# Designing a minibinder for an Ancylobacter lytic transglycosylase domain-containing protein

Target sequence: MIASTVALGANCASANSNNLKSREIDAPSSREQLAKIVDREAKTNGVPVALARAVVRIESNWKTHLTGRAGEVGLMQIKHQTARGQGYGGTRAALYDPETNIKWGMRYLAGAYRLAGGDTCGTVMRYQGGHGARRMSATARTYCSKARTLMASN

Starting binder: DEEEEELKQNIFSLLGSVVASPEAMRFVTRELARRNPRDARKFAAFVRAADRGLPSALEELRSFSPEARERLLSLLREAKRRYRARRQQ

The predicted pose of the binder on its target:
Amino acid sequence: MIASTVALGANCASANSNNLKSREIDAPSSREQLAKIVDREAKTNGVPVALARAVVRIESNWKTHLTGRAGEVGLMQIKHQTARGQGYGGTRAALYDPETNIKWGMRYLAGAYRLAGGDTCGTVMRYQGGHGARRMSATARTYCSKARTLMASN
Amino acid sequence: DEEEEELKQNIFSLLGSVVASPEAMRFVTRELARRNPRDARKFAAFVRAADRGLPSALEELRSFSPEARERLLSLLREAKRRYRARRQQ
């Protein structure tokens, strides 16, 4: 019963004050908050946490606003088409939301992980090149090397 | 710099959080337009670019003055709080 409800826009001046500080209160973009979401979704989908974190680091370096040249969105650089293939019913713009992005990106990563029999390089090759990828391109080899290095640091 | 990067991240994340709520989107648009109708048009362009997956969405955001970007951030935060809480029933 804190009079914080007084700040819920009852007064224009109070609302403006609260708006100026909103950036700090609900900032789900902090590295720590984002990592907690990644860890939770990785566990839910049966993906090793270290692998999931490595993929996020490689795909976006934890930047939620990133848009790839082929329309990849946000933390996990997921395409809207790929998310829809996993059952996503929302818009592309909604994928900038960290919870949404990680949920649908992780489902795709989990599929790659299962198809690769749990192998790190096979997983990231299929994440980067599509679940049907069978050959380690130079790009996939670089991705795998980075992922292994990041995972070993943990 | 770090503050500008954080502002951009927060705006995109918050847009993602509220874009599915027509009520929240109307609130942000109306409040922008009350101050400067051009900002409401820039916001619409930004949303279209983001929804089409265009790398230019960041460039649309840069077309706002720094003051307008801060106001957009504040409005998106308020929209998330106001309409998320009411719709969670």

Every structure and outcome here is computed, and none has been confirmed by experiment.

## Variant 1

Is binding compromised when the binder has tyrosine in place of Phe12, glutamate in place of Asp51 and aspartate in place of Leu54?

Result: No, predicted binding strengthens, and all three substitutions carry forward. Tyr12 keeps the packing against the target's His65 and Tyr96, while Asp54 stays peripheral. The longer Glu51 adds a hydrogen bond to target Thr91, and binder Pro55 now rests on target Thr67. The extra reach may help, but no substitution is tested alone.

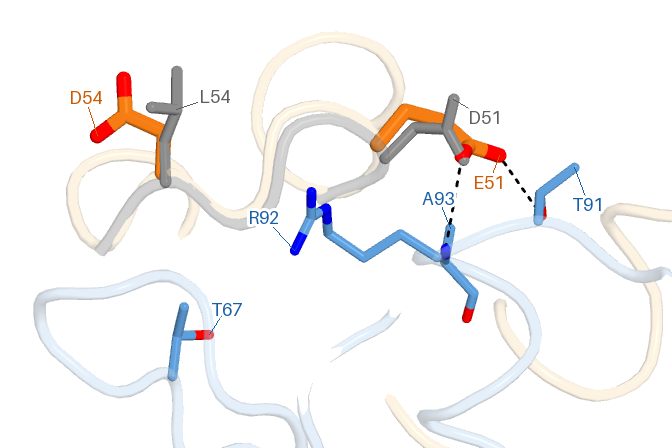
Glutamate in place of Asp51 and aspartate in place of Leu54 (old side chains gray, new orange), with target Thr67, Thr91, Arg92 and Ala93 in blue. Throughout, dashed lines are the polar contacts of just the one model drawn; the discussion ignores those that don't recur across predictions.

## Variant 2

Would you expect leucine in place of Gly16 and lysine in place of Arg52 to loosen the binder's hold?

Result: Yes, the predicted hold loosens greatly, and no reliable pose emerges. Gly16 lies close to the target's Ala93, Ala94, Tyr96 and Asp97, where leucine may not fit.

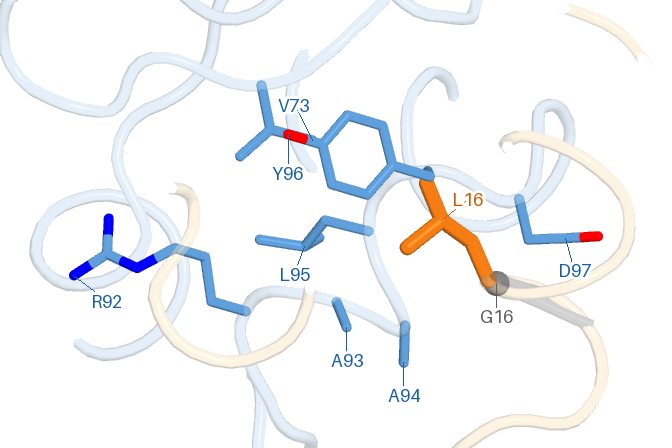
Leucine in place of Gly16, overlaid on the earlier pose near target Ala93 and Tyr96.

## Variant 3

What is the consequence of histidine in place of the binder's Gln9?

Result: Reduced binding is predicted. His9 adds hydrogen bonds to target Ser29 and Thr64, but the binder loses contacts with target Thr67, Asp97 and Pro98. Accommodating the ring may cost more than it returns.

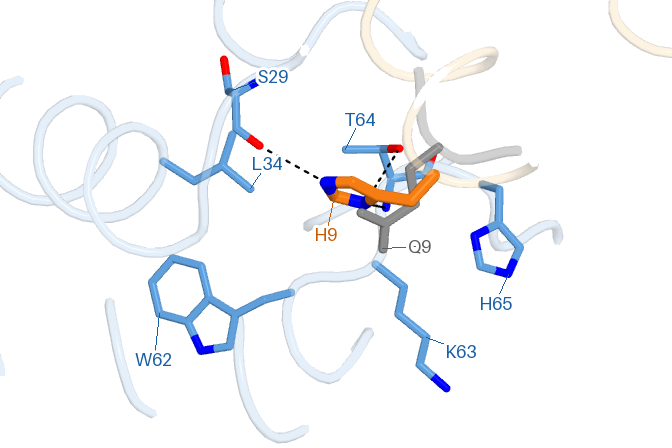
Histidine in place of Gln9, near target Ser29, Thr64 and His65.

## Variant 4

Which way does binding move when the binder has histidine in place of Asn10, tyrosine in place of Arg52 and tryptophan in place of Arg77?

Result: Sharply downward, in the prediction. Trp77 gains packing against target Ile25, His10 and Tyr52 only graze the target, and binder Pro55 leaves target Thr67. These changes do not explain so large a drop.

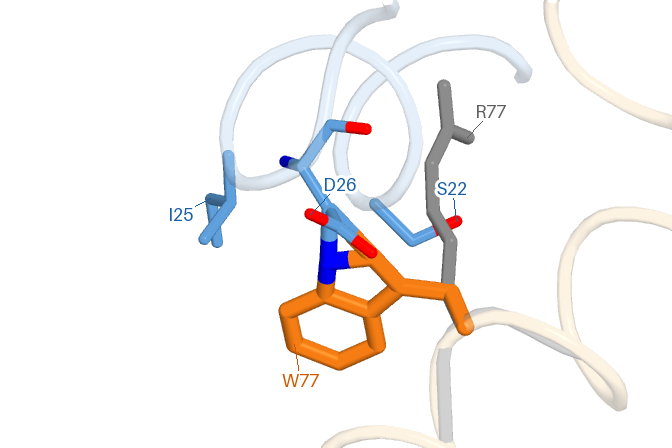
Tryptophan in place of Arg77 near target Ile25 and Asp26, with the old binder overlaid on the new pose.

## Variant 5

Does the binder benefit from proline in place of Gly16 and serine in place of Arg77?

Result: No, the pair is predicted to be highly detrimental, leaving no dependable pose. Arg77 has no steady target contact at this stage, so suspicion falls on proline, which can disrupt the first helix and crowd the target.

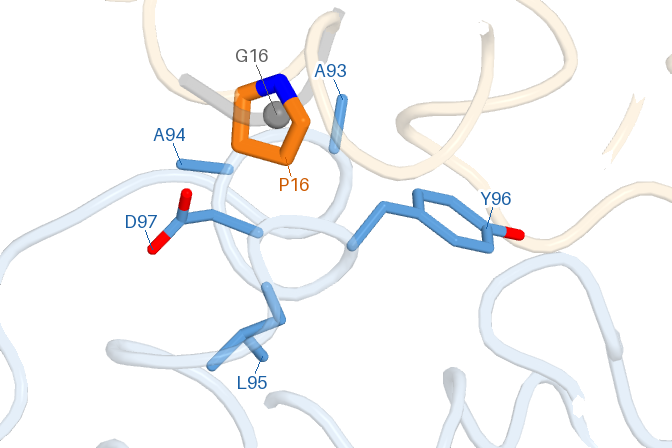
Proline in place of Gly16, overlaid on the earlier pose near target Ala94 and Asp97.

## Variant 6

Does the binder lose or gain affinity with lysine in place of Glu51?

Result: It loses much of its predicted affinity and cannot be placed with confidence. Glu51 hydrogen-bonds to target Thr91 and the backbone of Ala93, at the start of a helix. Such sites often favor a negative charge, which may explain why lysine fares badly.

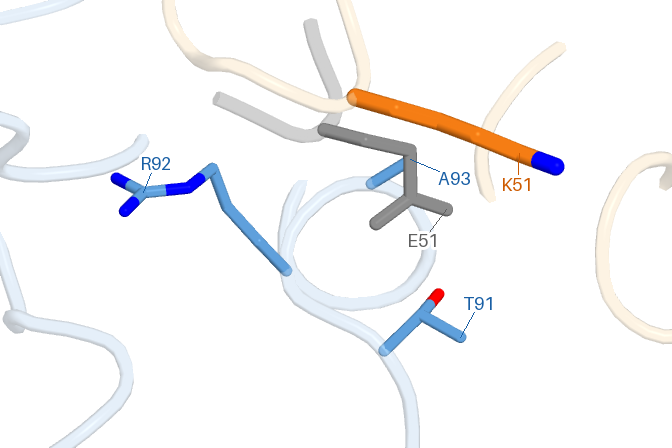
Lysine in place of Glu51, near target Thr91, Arg92 and Ala93.

## Variant 7

Is binding compromised when the binder has glutamate in place of Gln9 and serine in place of Arg34?

Result: Yes, modelled binding weakens. Glu9 keeps the backbone hydrogen bond to target Thr64 and adds packing against target Lys63, while binder position 34 has no lasting contact either way. The contacts offer no clear cause.

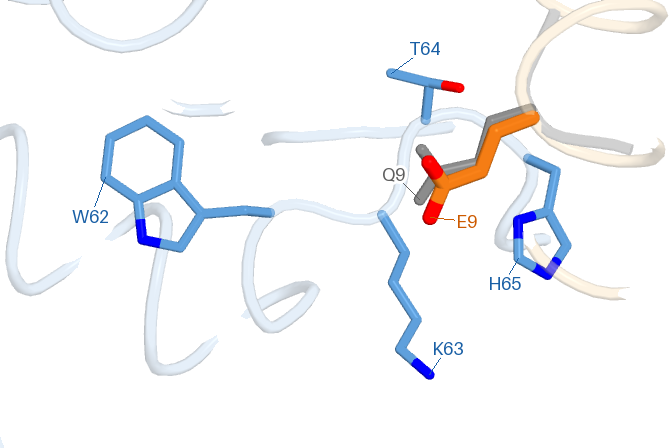
Glutamate in place of Gln9, near target Lys63, Thr64 and His65.

## Variant 8

Would you expect asparagine in place of Gln9 to loosen the binder's hold?

Result: No, the predicted hold tightens, and Asn9 joins the best design so far. It adds hydrogen bonds to the target's Thr64 side chain and the backbone of Thr64 and His65. Being one carbon shorter apparently positions the amide better.

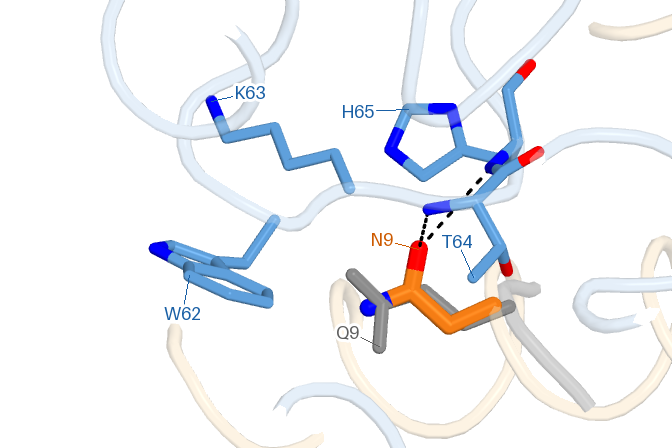
Asparagine in place of Gln9, near target Lys63, Thr64 and His65.

## Variant 9

What follows when the binder has aspartate in place of Lys8 and serine in place of Asn9?

Result: Predicted binding is essentially unaltered, and neither is kept. Asp8 still lies against target His65, to which Ser9 hydrogen-bonds. Gains elsewhere, including binder Leu58 against that histidine, may offset the hydrogen bonds lost by binder Glu5 and Ser17.

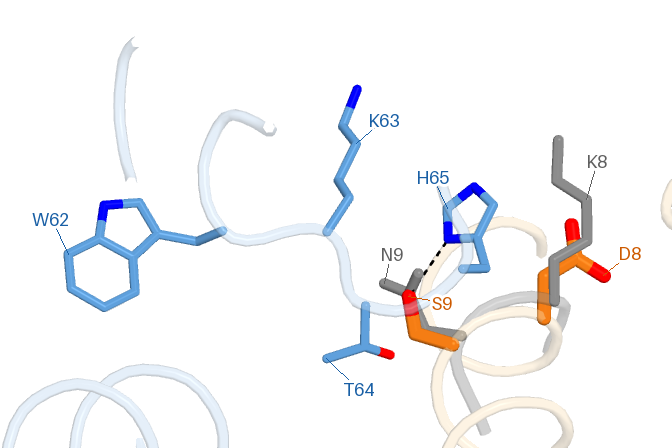
Aspartate in place of Lys8 and serine in place of Asn9, near target Thr64 and His65.

## Variant 10

Which way does binding move when the binder has phenylalanine in place of Gly16 and aspartate in place of both Arg52 and Gly53?

Result: Computed binding falls steeply, with no trustworthy pose. Both glycines skim the target surface, so crowding is plausible, although the added negative charge could also matter.

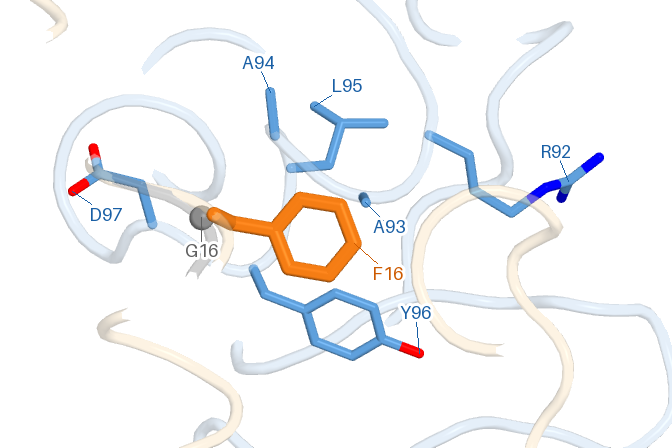
Phenylalanine in place of Gly16, overlaid on the earlier pose near target Ala93 and Tyr96.

## Variant 11

Can glutamine in place of the binder's Asn10 be regarded as beneficial?

Result: No, it is predicted to be inconsequential, and Asn10 stays. The hydrogen bond to target Ser29 disappears, suggesting that it contributes little here.

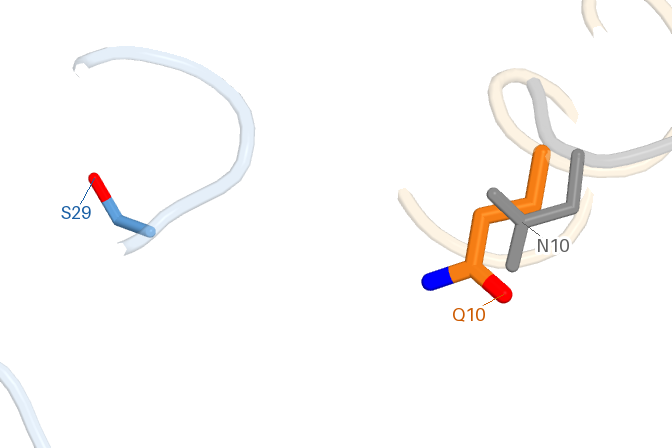
Glutamine in place of Asn10, with target Ser29.

## Variant 12

Does the binder lose or gain affinity with glutamine in place of Ser13 and methionine in place of Asp54?

Result: It loses heavily in predicted affinity. Gln13 trades a hydrogen bond to target Thr64 for one to the backbone of target Ser29, and Met54 finds no steady partner. The binder shifts and its Pro55 leaves target Thr67, perhaps because glutamine needs more room.

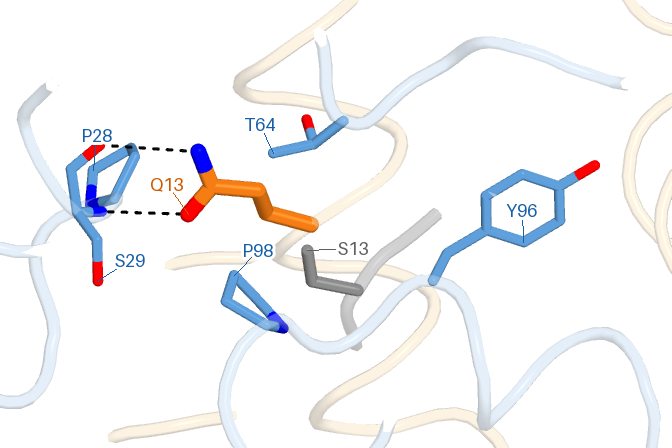
Glutamine in place of Ser13, near target Pro28, Ser29, Thr64 and Pro98.

## Variant 13

Is binding compromised when the binder has tryptophan in place of Glu5 and leucine in place of Tyr12?

Result: Yes, predicted binding is severely compromised. Trp5 lies against target Lys63 and His65 but lacks glutamate's hydrogen bond to the histidine. Leu12 still meets target His65 and Tyr96, yet the pose shifts. Losing either that bond or the tyrosine ring could be responsible.

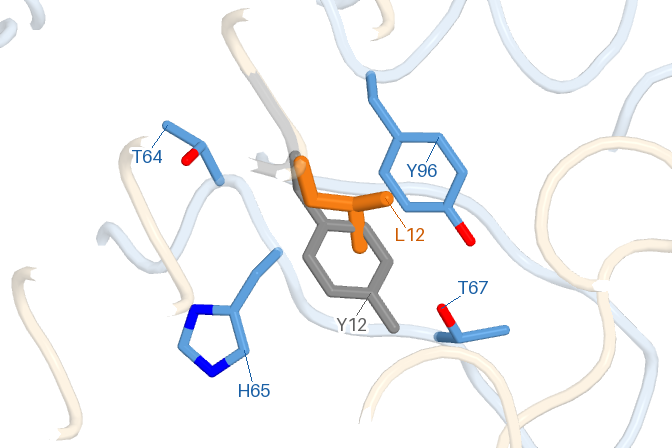
Leucine in place of Tyr12, near target His65 and Tyr96.

## Variant 14

Would you expect glutamate in place of Tyr12 and tyrosine in place of Glu51 to loosen the binder's hold?

Result: Yes, the modelled hold loosens drastically, and the pose becomes uncertain. The swap removes both the ring against target His65 and Tyr96 and the carboxylate at target Thr91, and either loss may be costly.

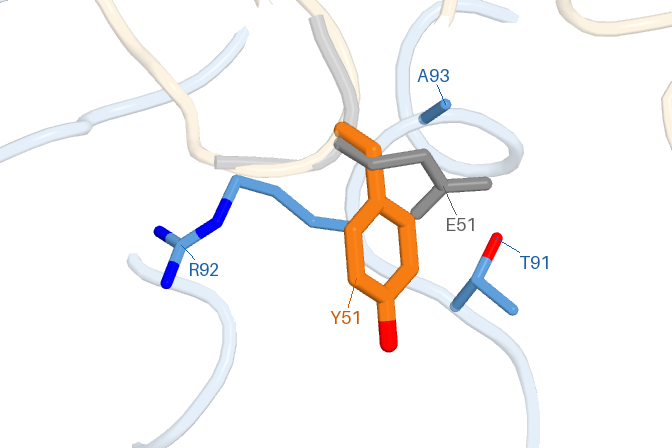
Tyrosine in place of Glu51, overlaid on the earlier pose near target Thr91, Arg92 and Ala93.

## Variant 15

What follows when the binder has phenylalanine in place of Ser13 and leucine in place of Glu51?

Result: Greatly reduced binding is predicted, without a convincing pose. Phenylalanine is probably too large beside target Thr64 and Pro98, and leucine cannot reproduce glutamate's side-chain hydrogen bonds.

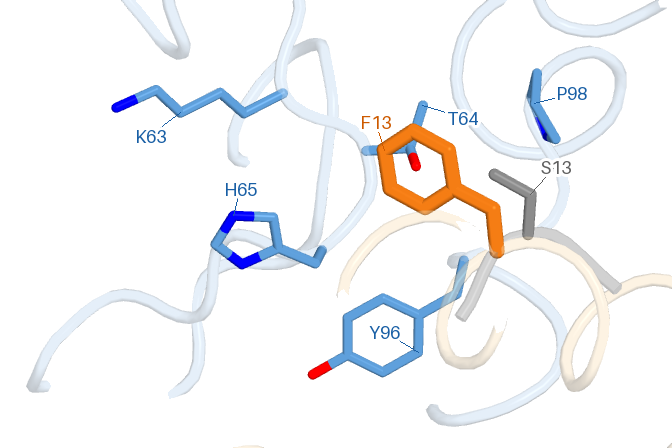
Phenylalanine in place of Ser13, overlaid on the earlier pose near target Thr64 and Pro98.

## Variant 16

Which way does binding move with asparagine in place of the binder's Gly53?

Result: Downward, as predicted binding deteriorates. Asn53 presses against target Gly71 and hydrogen-bonds to target Arg92, but binder Glu51 and Pro55 lose their packing against target Ala93 and Thr67, respectively. The loop may need glycine's small size or flexibility.

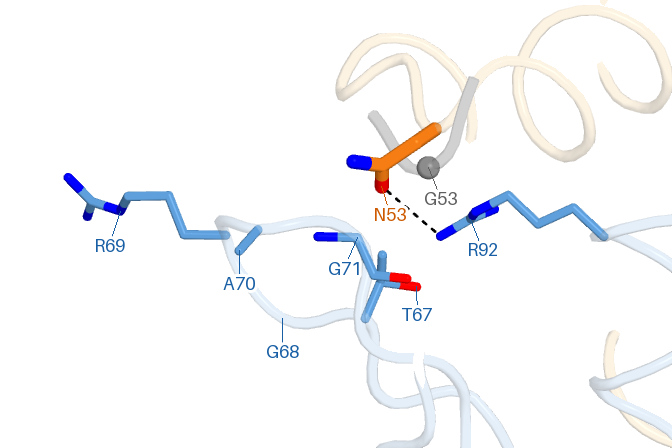
Asparagine in place of Gly53, near target Thr67, Gly71 and Arg92.

## Variant 17

Does the binder benefit from glutamate in place of Lys8 and alanine in place of Ser13?

Result: Yes, predicted binding improves, and both enter the best design so far. Glu8 eases away from target His65. Ala13 gives up serine's hydrogen bond and nestles among target Pro28, Thr64 and Pro98, while binder Asn10 and Leu14 also reach Pro28. A methyl group seems to suit this proline-lined patch, though its effect is not isolated.

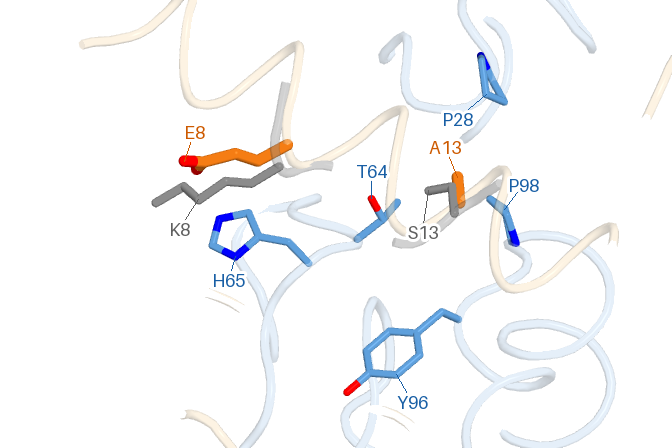
Alanine in place of Ser13 and glutamate in place of Lys8, near target Pro28, Thr64, His65 and Pro98.

## Variant 18

Does the binder lose or gain affinity with proline in place of both Glu5 and Glu51?

Result: Predicted affinity drops far below that of the best design so far, and no credible pose remains. Proline cannot supply Glu5's salt bridge to target Lys63 or Glu51's hydrogen bond to target Thr91, and it may distort the binder's helices.

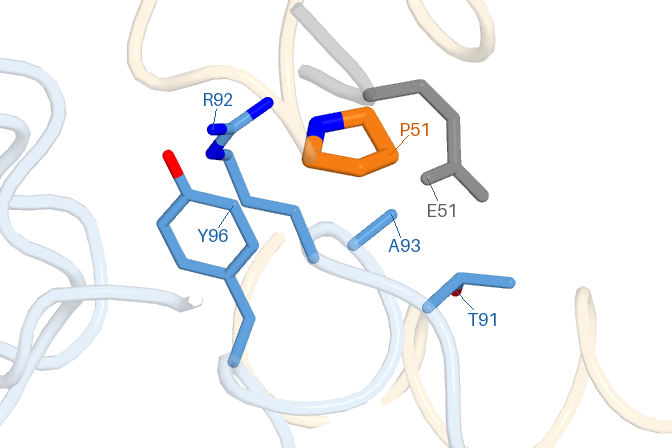
Proline in place of Glu51, overlaid on the earlier pose near target Thr91, Arg92 and Ala93.

## What this target wants

The overall best is variant 17, predicted to bind far better than the start. It carries the new residues Glu8, Asn9, Tyr12, Ala13, Glu51 and Asp54.

Final binder: DEEEEELENNIYALLGSVVASPEAMRFVTRELARRNPRDARKFAAFVRAAERGDPSALEELRSFSPEARERLLSLLREAKRRYRARRQQ

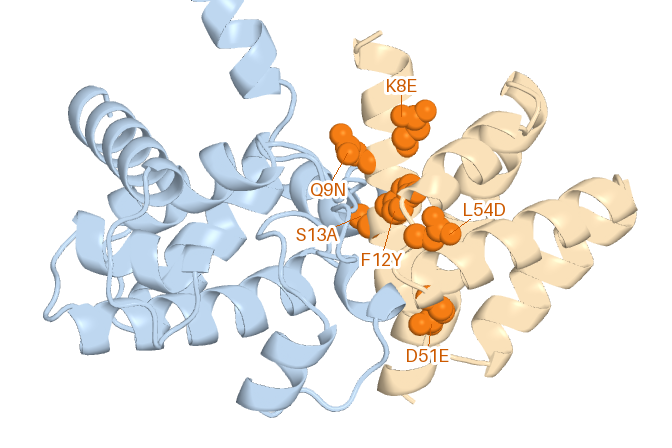
The final complex, with the target pale blue, the binder pale orange and side chains that differ from the start as orange spheres.

Along the binder's first helix, the predictions favor a short polar residue at 9, with asparagine bonding to target Thr64 and His65. Combined substitutions also point toward glutamate at 5 for target Lys63 and His65, an aromatic ring at 12 against target His65 and Tyr96, and a small residue such as alanine at 13. On the third helix, they favor an acidic residue at 51, facing target Thr91 to Ala93.

In the final model, binder Ser17 bonds to target Asp97, and binder Val19 covers target Ala93 and Ala94. The binder's Arg77, Lys80, Arg81 and Arg84 meet the target's Glu24 to Asp26, suggesting that long basic side chains suit this acidic stretch, though none is tested alone.

The predictions disfavor lysine at binder position 51 and asparagine at 53. Less directly, they argue against replacing Gly16, adding bulk at 13 and putting proline in the interface helices. They also caution against valuing a new hydrogen bond without checking what is lost elsewhere.